# Nanobody replacements against a Paenibacillaceae DUF1871 domain-containing protein

Target sequence: MNRELFTLVKKIINEWDPSGLLAIHCPEDEYHSEINEIIIYLESQENLKDDELGNYIYKIFKEYLEEQFNETREKSIEISQRIIKEINDETYYR

Starting nanobody, numbered sequentially rather than by an antibody scheme: QVQLVESGGGLVQAGDSLRLSCAASGRTLALSRDGWFRQALGKEREFVAVIRRLGGKTYYTDSVKGRFTISRDNAKNTVYLQMNSLKPEDTAVYYCARSLGYSRRLIPPPEGYDYWGQGTQVTVSS

Modelled complex:
């Protein structure tokens, strides 16, 4: 597992806290499985597009959390935009 | 497996231009980076340029900024180095390299490149 990519995605997902689980004091690794699926997806694609990654994030969280996941597809696309933006952030390449 | 094959090297005069090509086999993943390195006789291999597939961002060593341009043609799975205003100091064997994984480093160390070409000689006479 790419530790730097995992740290980047974990920060964004945990800030989002899509089912409110961290806000009610569940452990910080609560979304570890979903984050791992996102990492595998990111590492396997030839191209990364906001809408495609966002739809994948929506699908993964819906599958793992079911009724506990009530965020919109549009919000998942916003999260994908943040992930892609941070992957491309020039300050991380110094 | 990925194979990288450089071409386009040769003997030119100072002030001339050359375009190097790096043909790659296989698919190029979104998080990959392609780079050019060079090694002059008696010196260590040094970074020249890198291009990221995602976003297409490029970085150059200071001595080639403004003269060299790295680019990619995804349809041909080929990376180019356009070298303008060549100087005798640019004389070296040029290697292309590919790194597959995400990294926060500006330039991955040589150990961070998973595949290397065999090199193409560029000689710039004064």
């Amino acid at each position: 597992m790419n530790r730097e990519l995992f740290t980047l995605v974990k920060k964004i997902i945990n800030e989002w806290d899509p089912s409110g689980l961290l806000a009610i004091h569940c452990p910080e690794d609560e979304y570890h499985s979903e984050i791992n699926e996102i990492i595998i997806y990111l590492e396997s694609q030839e191209n990364l597009k906001d809408d495609e990654l966002g739809n994948y994030i929506y699908k993964i969280f819906k599958e793992y959390l079911e009724e506990q996941f009530n965020e919109t597809r549009e919000k998942s696309i916003e999260i994908s935009q943040r992930i892609i933006k941070e992957i491309n952030d020039e300050t991380y390449y110094r | 497996q990925v194979q990288l094959v450089e071409s386009g090297g040769g003997l030119v005069q100072a002030g001339d231009s050359l375009r190097l090509s790096c043909a790659a086999s296989g698919r190029t993943l979104a998080l990959s980076r392609d780079g050019w390195f060079r090694q002059a006789l008696g010196k260590e291999r040094e970074f020249v340029a890198v291009i990221r597939r995602l976003g297409g961002k490029t970085y150059y060593t200071d001595s080639v900024k403004g003269r060299f341009t790295i680019s990619r043609d995804n349809a041909k799975n080929t990376v180019y180095l356009q070298m303008n205003s060549l100087k005798p100091e640019d004389t070296a064997v040029y290697y292309c390299a590919r790194s597959l994984g995400y990294s926060r480093r500006l330039i991955p160390p040589p150990e961070g490149y998973d595949y290397w070409g065999q090199g193409t000689q560029v000689t710039v006479s004064s």

All structures and outcomes here were computed, and none was measured.

## Round 1: L54M

The starting nanobody served as the reference, the best design so far. Its L54, in CDR2, packed against target L48, I87 and N88. The prediction placed L54M about level with the reference, and it was not kept.

Methionine still reached target L48 and I87, though not N88. A flexible, nonpolar side chain could probably cover that hydrophobic pair about as well as leucine.

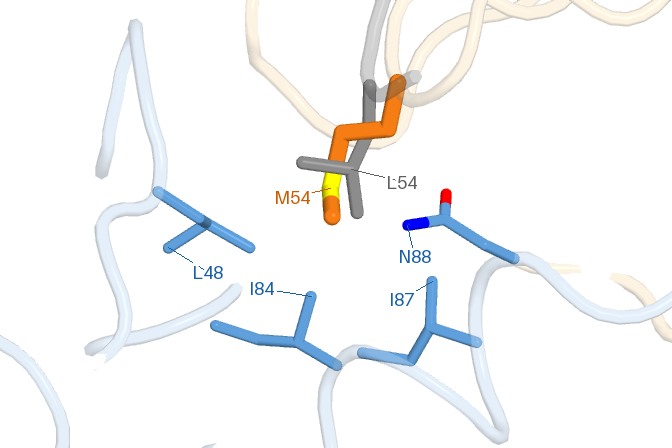
L54M near target L48, I84, I87 and N88, with the old side chain gray, the new one orange and target residues blue. The close-ups each come from a single predicted structure, whose polar contacts are dashed; the text follows the consensus of the predictions, so the two can differ.

## Round 2: R52N/L54M

Here L54M was joined by a second CDR2 replacement, at R52, which hydrogen-bonded to the backbone of target I87 and N88 and to the N88 side chain. Checked in silico, the pair looked like a major downgrade and was dropped.

The model could not place this variant reliably. Since L54M alone had been neutral, R52N was the likely cause. Asparagine is probably too short to reach the backbone carbonyls that arginine served.

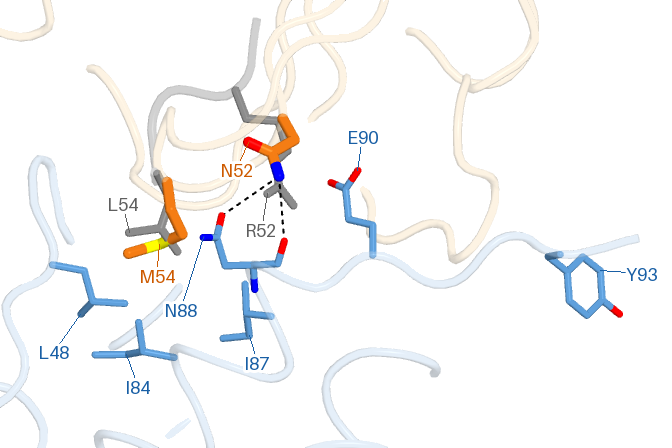
R52N/L54M near target L48, I87, N88 and Y93.

## Round 3: R53W/Y59A

Both positions were in CDR2. R53 hydrogen-bonded to target N47 and the backbone of E46, while Y59 only grazed target E90 and Y93. From what the model said, R53W/Y59A likely had little effect on binding, so the reference stayed.

Neither new residue held a lasting contact, and binder R104 lost its contacts with target Y92 and Y93. The hydrogen bonds from R53 seemed dispensable, perhaps because water could satisfy the same groups.

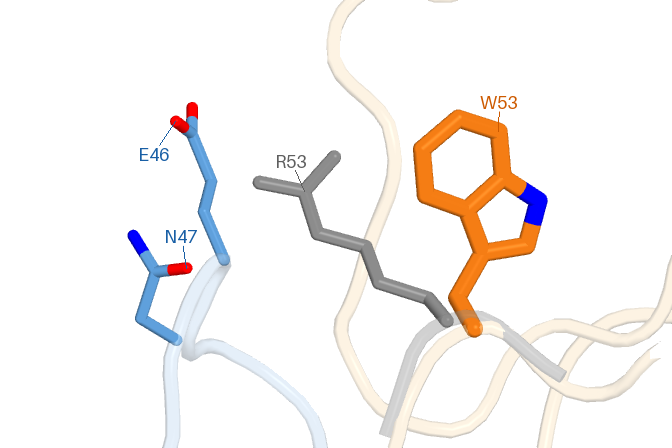
R53W near target E46 and N47.

## Round 4: R53N/G101S

This round replaced R53, with its bonds to target E46 and N47, along with CDR3's G101, which lay just within reach of target N2. The predicted binding verdict was an improvement, and R53N/G101S became the reference.

N53 only brushed target E46, and S101 stayed marginally in touch with N2, so the contacts did not explain the gain. Serine might have steadied CDR3, being less flexible than glycine, but neither replacement was tried alone.

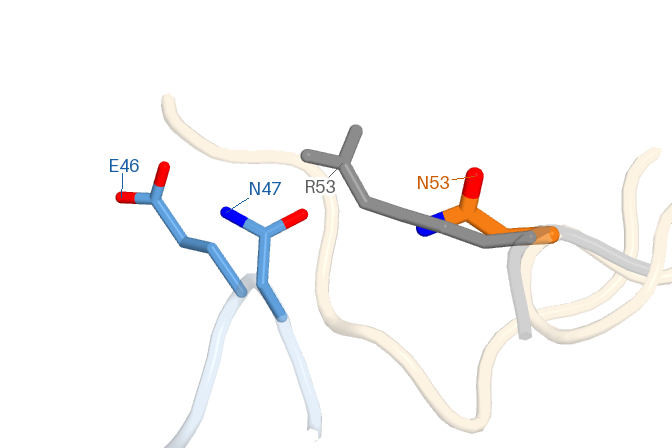
R53N near target E46 and N47.

## Round 5: L29D/R104L

L29 in CDR1 skimmed the target from E43 to E46. R104 in CDR3 formed a salt bridge with target E86 and used its own backbone to bond to E4. With L29D/R104L, the modelled association deteriorated sharply, and the pair was discarded.

No dependable binding arrangement emerged. Aspartate put a negative charge near two target glutamates, and leucine could not form the salt bridge. Either could have hurt against so acidic a surface.

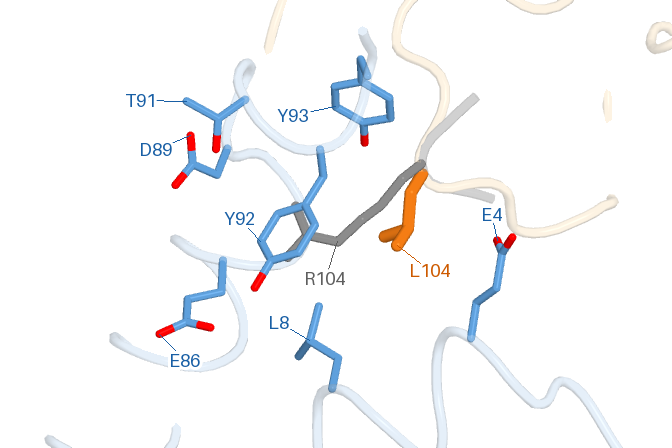
R104L near target E4, E86, Y92 and Y93.

## Round 6: L31R

L31 in CDR1 rested against target L42, E43 and I87. The L31R variant came out as a severely impaired binder in the prediction and was not kept.

Its position on the target became uncertain, and this time a single replacement was responsible. Although target E43 offered a nearby negative charge, the likely problem was forcing a long, charged side chain against the nonpolar L42 and I87.

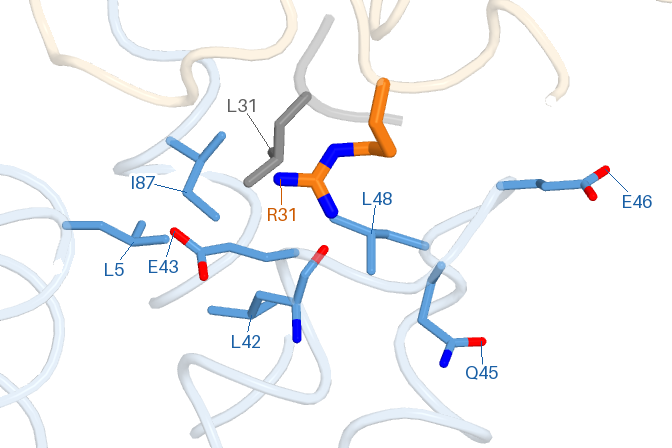
L31R, overlaid on the reference's pose, near target L42, E43, L48 and I87.

## Round 7: P109R

P109 in CDR3 had no consistent contact with the target. The prediction placed P109R above the reference, so it was carried forward.

R109 made no consistent contact either. Elsewhere, binder R52 gained a bond to the backbone of target N88, while binder R27 lost its packing and salt bridge with E46. The benefit was presumably indirect, through a change in loop shape or a longer-range attraction to the acidic target.

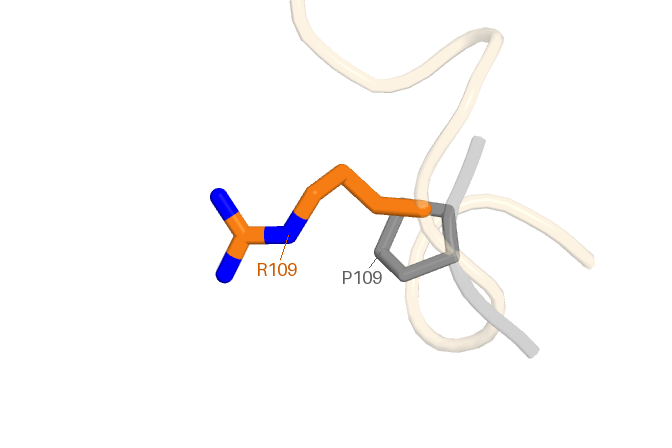
P109R, with no target residue close enough to draw.

## Round 8: L54I/Y102N

L54 lay on target L48, I87 and N88. Y102 in CDR3 packed against target E4, L5 and I87, and its backbone bonded to N2. Checked in silico, L54I/Y102N looked like a large downgrade, and the reference was unchanged.

The model found no convincing pose. Asparagine offered little to replace an aromatic ring on target L5 and I87, which made it a plausible cause. Isoleucine branches closer to the backbone than leucine, however, and might also have fitted poorly.

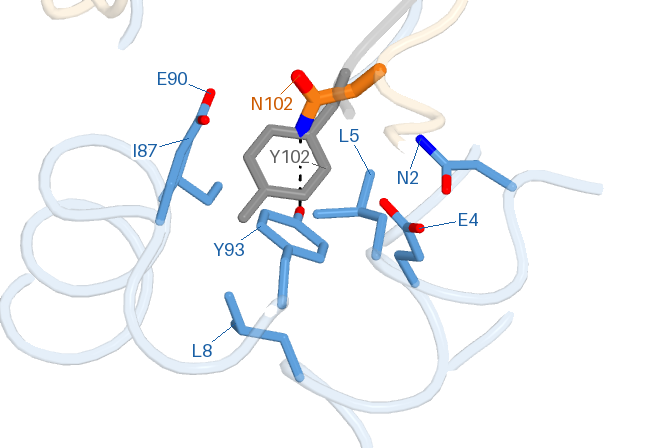
Y102N near target N2, E4, L5, L8 and I87.

## Round 9: L31I/S103P

L31 sat against target L42, E43 and I87, while S103 in CDR3 hydrogen-bonded to target E4. According to the model, L31I/S103P likely diminished binding greatly, and it was set aside.

The complex could not be modelled with confidence. Proline removed the serine hydroxyl and constrained the loop, while isoleucine changed the shape of a hydrophobic contact. This round could not tell those effects apart.

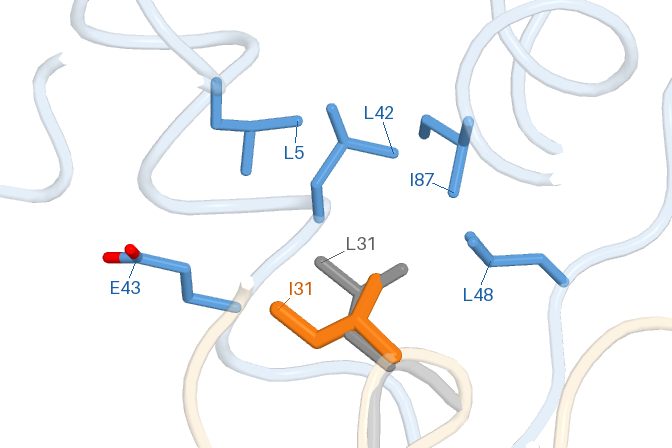
L31I near target L42, E43, L48 and I87.

## Round 10: L54Y/K57Q

These CDR2 neighbours both touched target N88, with L54 also covering L48 and I87. The predicted binding verdict for L54Y/K57Q was much worse, so neither replacement was kept.

Y54 bonded to the backbone of target L48 and packed on L48, I84 and N88, but no longer on I87. Q57 touched target N88 and E90. Binder R27 regained its salt bridge with target E46, while binder R52 lost its bond to the N88 backbone.

The added contacts evidently did not compensate. Tyrosine may have been too bulky for a site that suited leucine and methionine, though losing the lysine's charge near target E90 could also have mattered.

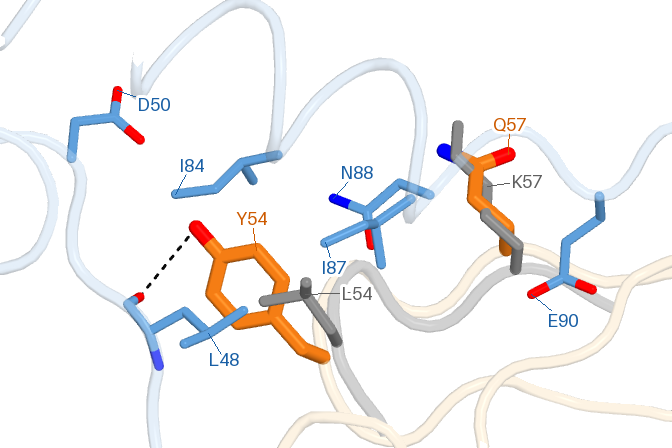
L54Y/K57Q near target L48, I84, I87, N88 and E90.

## Round 11: P108G

P108 in CDR3 did not reliably touch the target. With P108G, the modelled association seemed to hold, and the reference stayed as it was.

G108 came just within reach of target Y92, and binder K57 picked up packing against E90. The proline's rigidity apparently mattered little at this peripheral position.

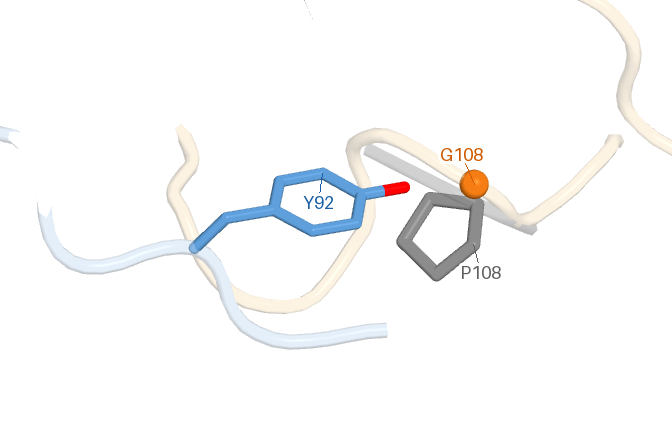
P108G near target Y92.

## Round 12: L29P

In the current reference, CDR1's L29 packed against target E46. The L29P variant was predicted to be a far poorer binder and was dropped.

It had no trustworthy placement on the target. The next binder residue, A30, formed backbone-to-backbone hydrogen bonds with target Q45 and E46, and proline might have bent CDR1 out of the shape those required. Losing the leucine itself was another possible cause, as the L29D pair had also fared badly.

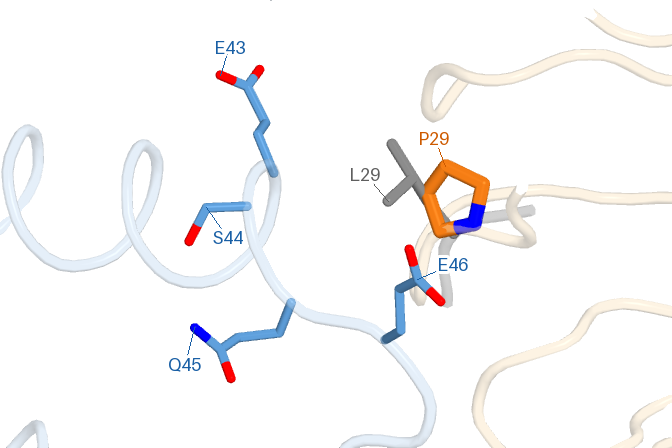
L29P near target E43, S44, Q45 and E46.

## Round 13: L31G/Y102L

L31 in CDR1 and Y102 in CDR3 both touched target I87, the former also covering L42 and E43, the latter E4 and L5. The prediction placed L31G/Y102L far below the reference, which was retained.

The model did not settle on a pose. Glycine removed one side chain entirely, and leucine swapped a flat ring for a smaller, branched group. Together they probably left the target's hydrophobic patch poorly covered, though their separate shares were unknown.

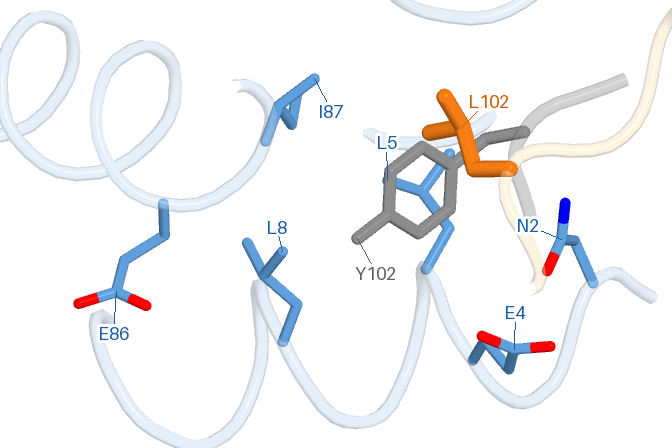
Y102L, overlaid on the reference's pose, near target N2, E4, L5, L8 and I87.

## Round 14: R52I/I107L

R52 bonded to the backbone of target I87 and N88 and packed on N88, while I107 in CDR3 leaned on target Y93. Checked in silico, R52I/I107L looked like a downgrade and was not adopted.

I52 still touched target N88, but its side chain could not form hydrogen bonds, and L107 lost hold of Y93. Binder L54 shifted from target I87 to I84, binder A30 lost N47, and binder R27 recovered its salt bridge with E46. Losing the arginine's bonds fitted the result of round 2, although I107L may have contributed.

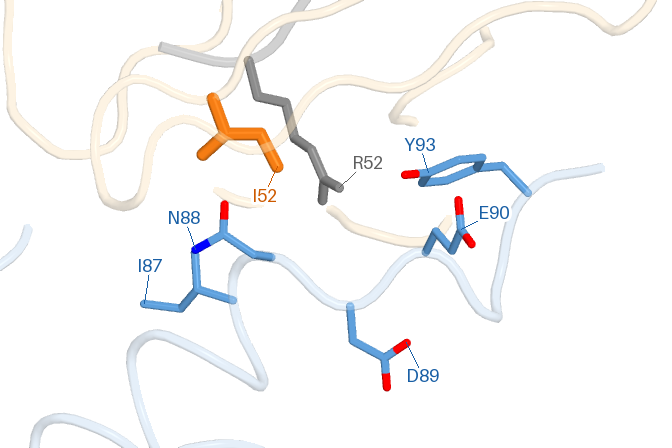
R52I near target I87, N88, E90 and Y93.

## Round 15: R33Y/D114E

Neither R33 in CDR1 nor D114 in CDR3 was in regular contact with the target. From what the model said, R33Y/D114E likely enhanced binding, and it became the reference.

Both new residues also stayed clear of the target, and binder R52 lost its bond to the backbone of target N88. The contacts therefore gave no explanation. Better support for the binding loops was possible, but neither replacement could be credited individually.

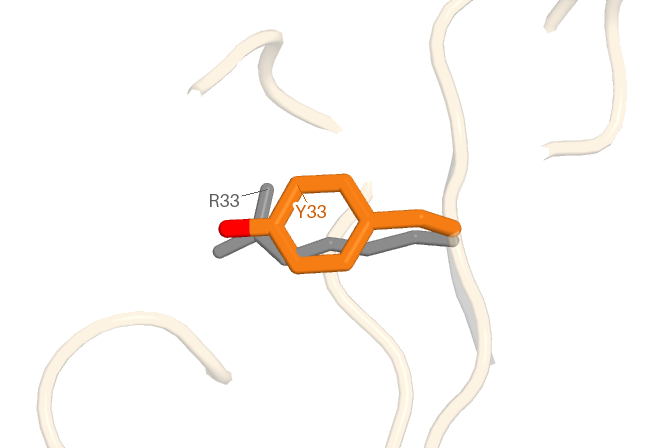
R33Y, with no target residue close enough to draw.

## Round 16: R52Q/S101E

R52 now bonded to the backbone of target I87, and S101 in CDR3 only brushed target N2. The predicted binding verdict for R52Q/S101E was worse, and the pair was not kept.

Q52 bonded to target Y93 instead of I87, while E101 remained at the fringe of N2. As with asparagine and isoleucine, glutamine probably could not substitute for the arginine's reach and charge. The added glutamate might also have been unwelcome near the acidic target.

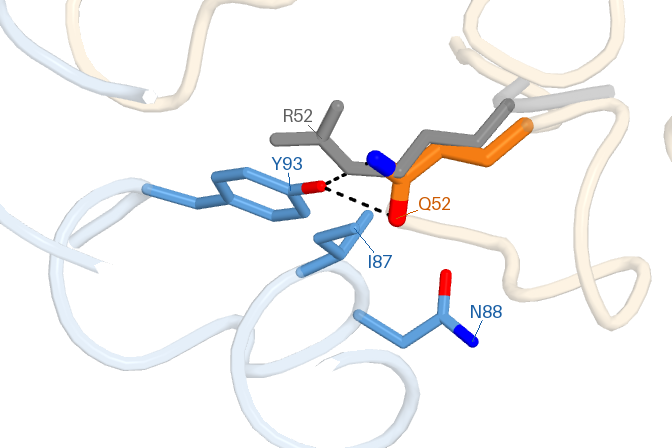
R52Q near target I87, N88 and Y93.

## The resulting design

The best design came from round 15 and carried R33Y/R53N/G101S/P109R/D114E. It was predicted to bind far better than the starting nanobody, with moderate confidence in the modelled interface.

Final nanobody: QVQLVESGGGLVQAGDSLRLSCAASGRTLALSYDGWFRQALGKEREFVAVIRNLGGKTYYTDSVKGRFTISRDNAKNTVYLQMNSLKPEDTAVYYCARSLSYSRRLIPRPEGYEYWGQGTQVTVSS

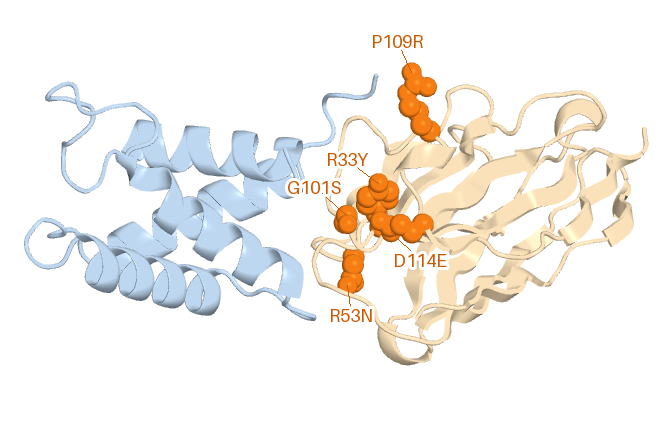
The whole final complex, with the target pale blue, the binder pale orange and the side chains that differ from the start as orange spheres.

## What this target wants from a binder

The predictions favored covering the hydrophobic patch around target I87 from three sides: binder L31 against target L42, binder L54 against L48 and I84, and binder Y102 against L5 and L8. Leucine was preferred to arginine at binder position 31, and methionine was tolerated at 54. The case for an aromatic ring at 102 rested only on paired replacements.

Around that patch, the favored design used binder A30 to pair with the backbone of target Q45 and E46, with L29 beside it, and binder R52 to reach the backbone of target I87. Binder S103 and the backbones of R104 and R105 bonded to target E4, while binder I107 and Y59 packed on target Y93. Y59, however, had been replaced in a neutral pair.

The predictions argued against arginine at binder position 31, proline at 29 and replacing R52. Less directly, they discouraged tyrosine at 54, proline at 103, losing R104 and adding acidic residues next to the target's glutamates. All the retained replacements lay at the edge of the interface or outside it, so the favored approach was to preserve the central contacts and vary the residues around them.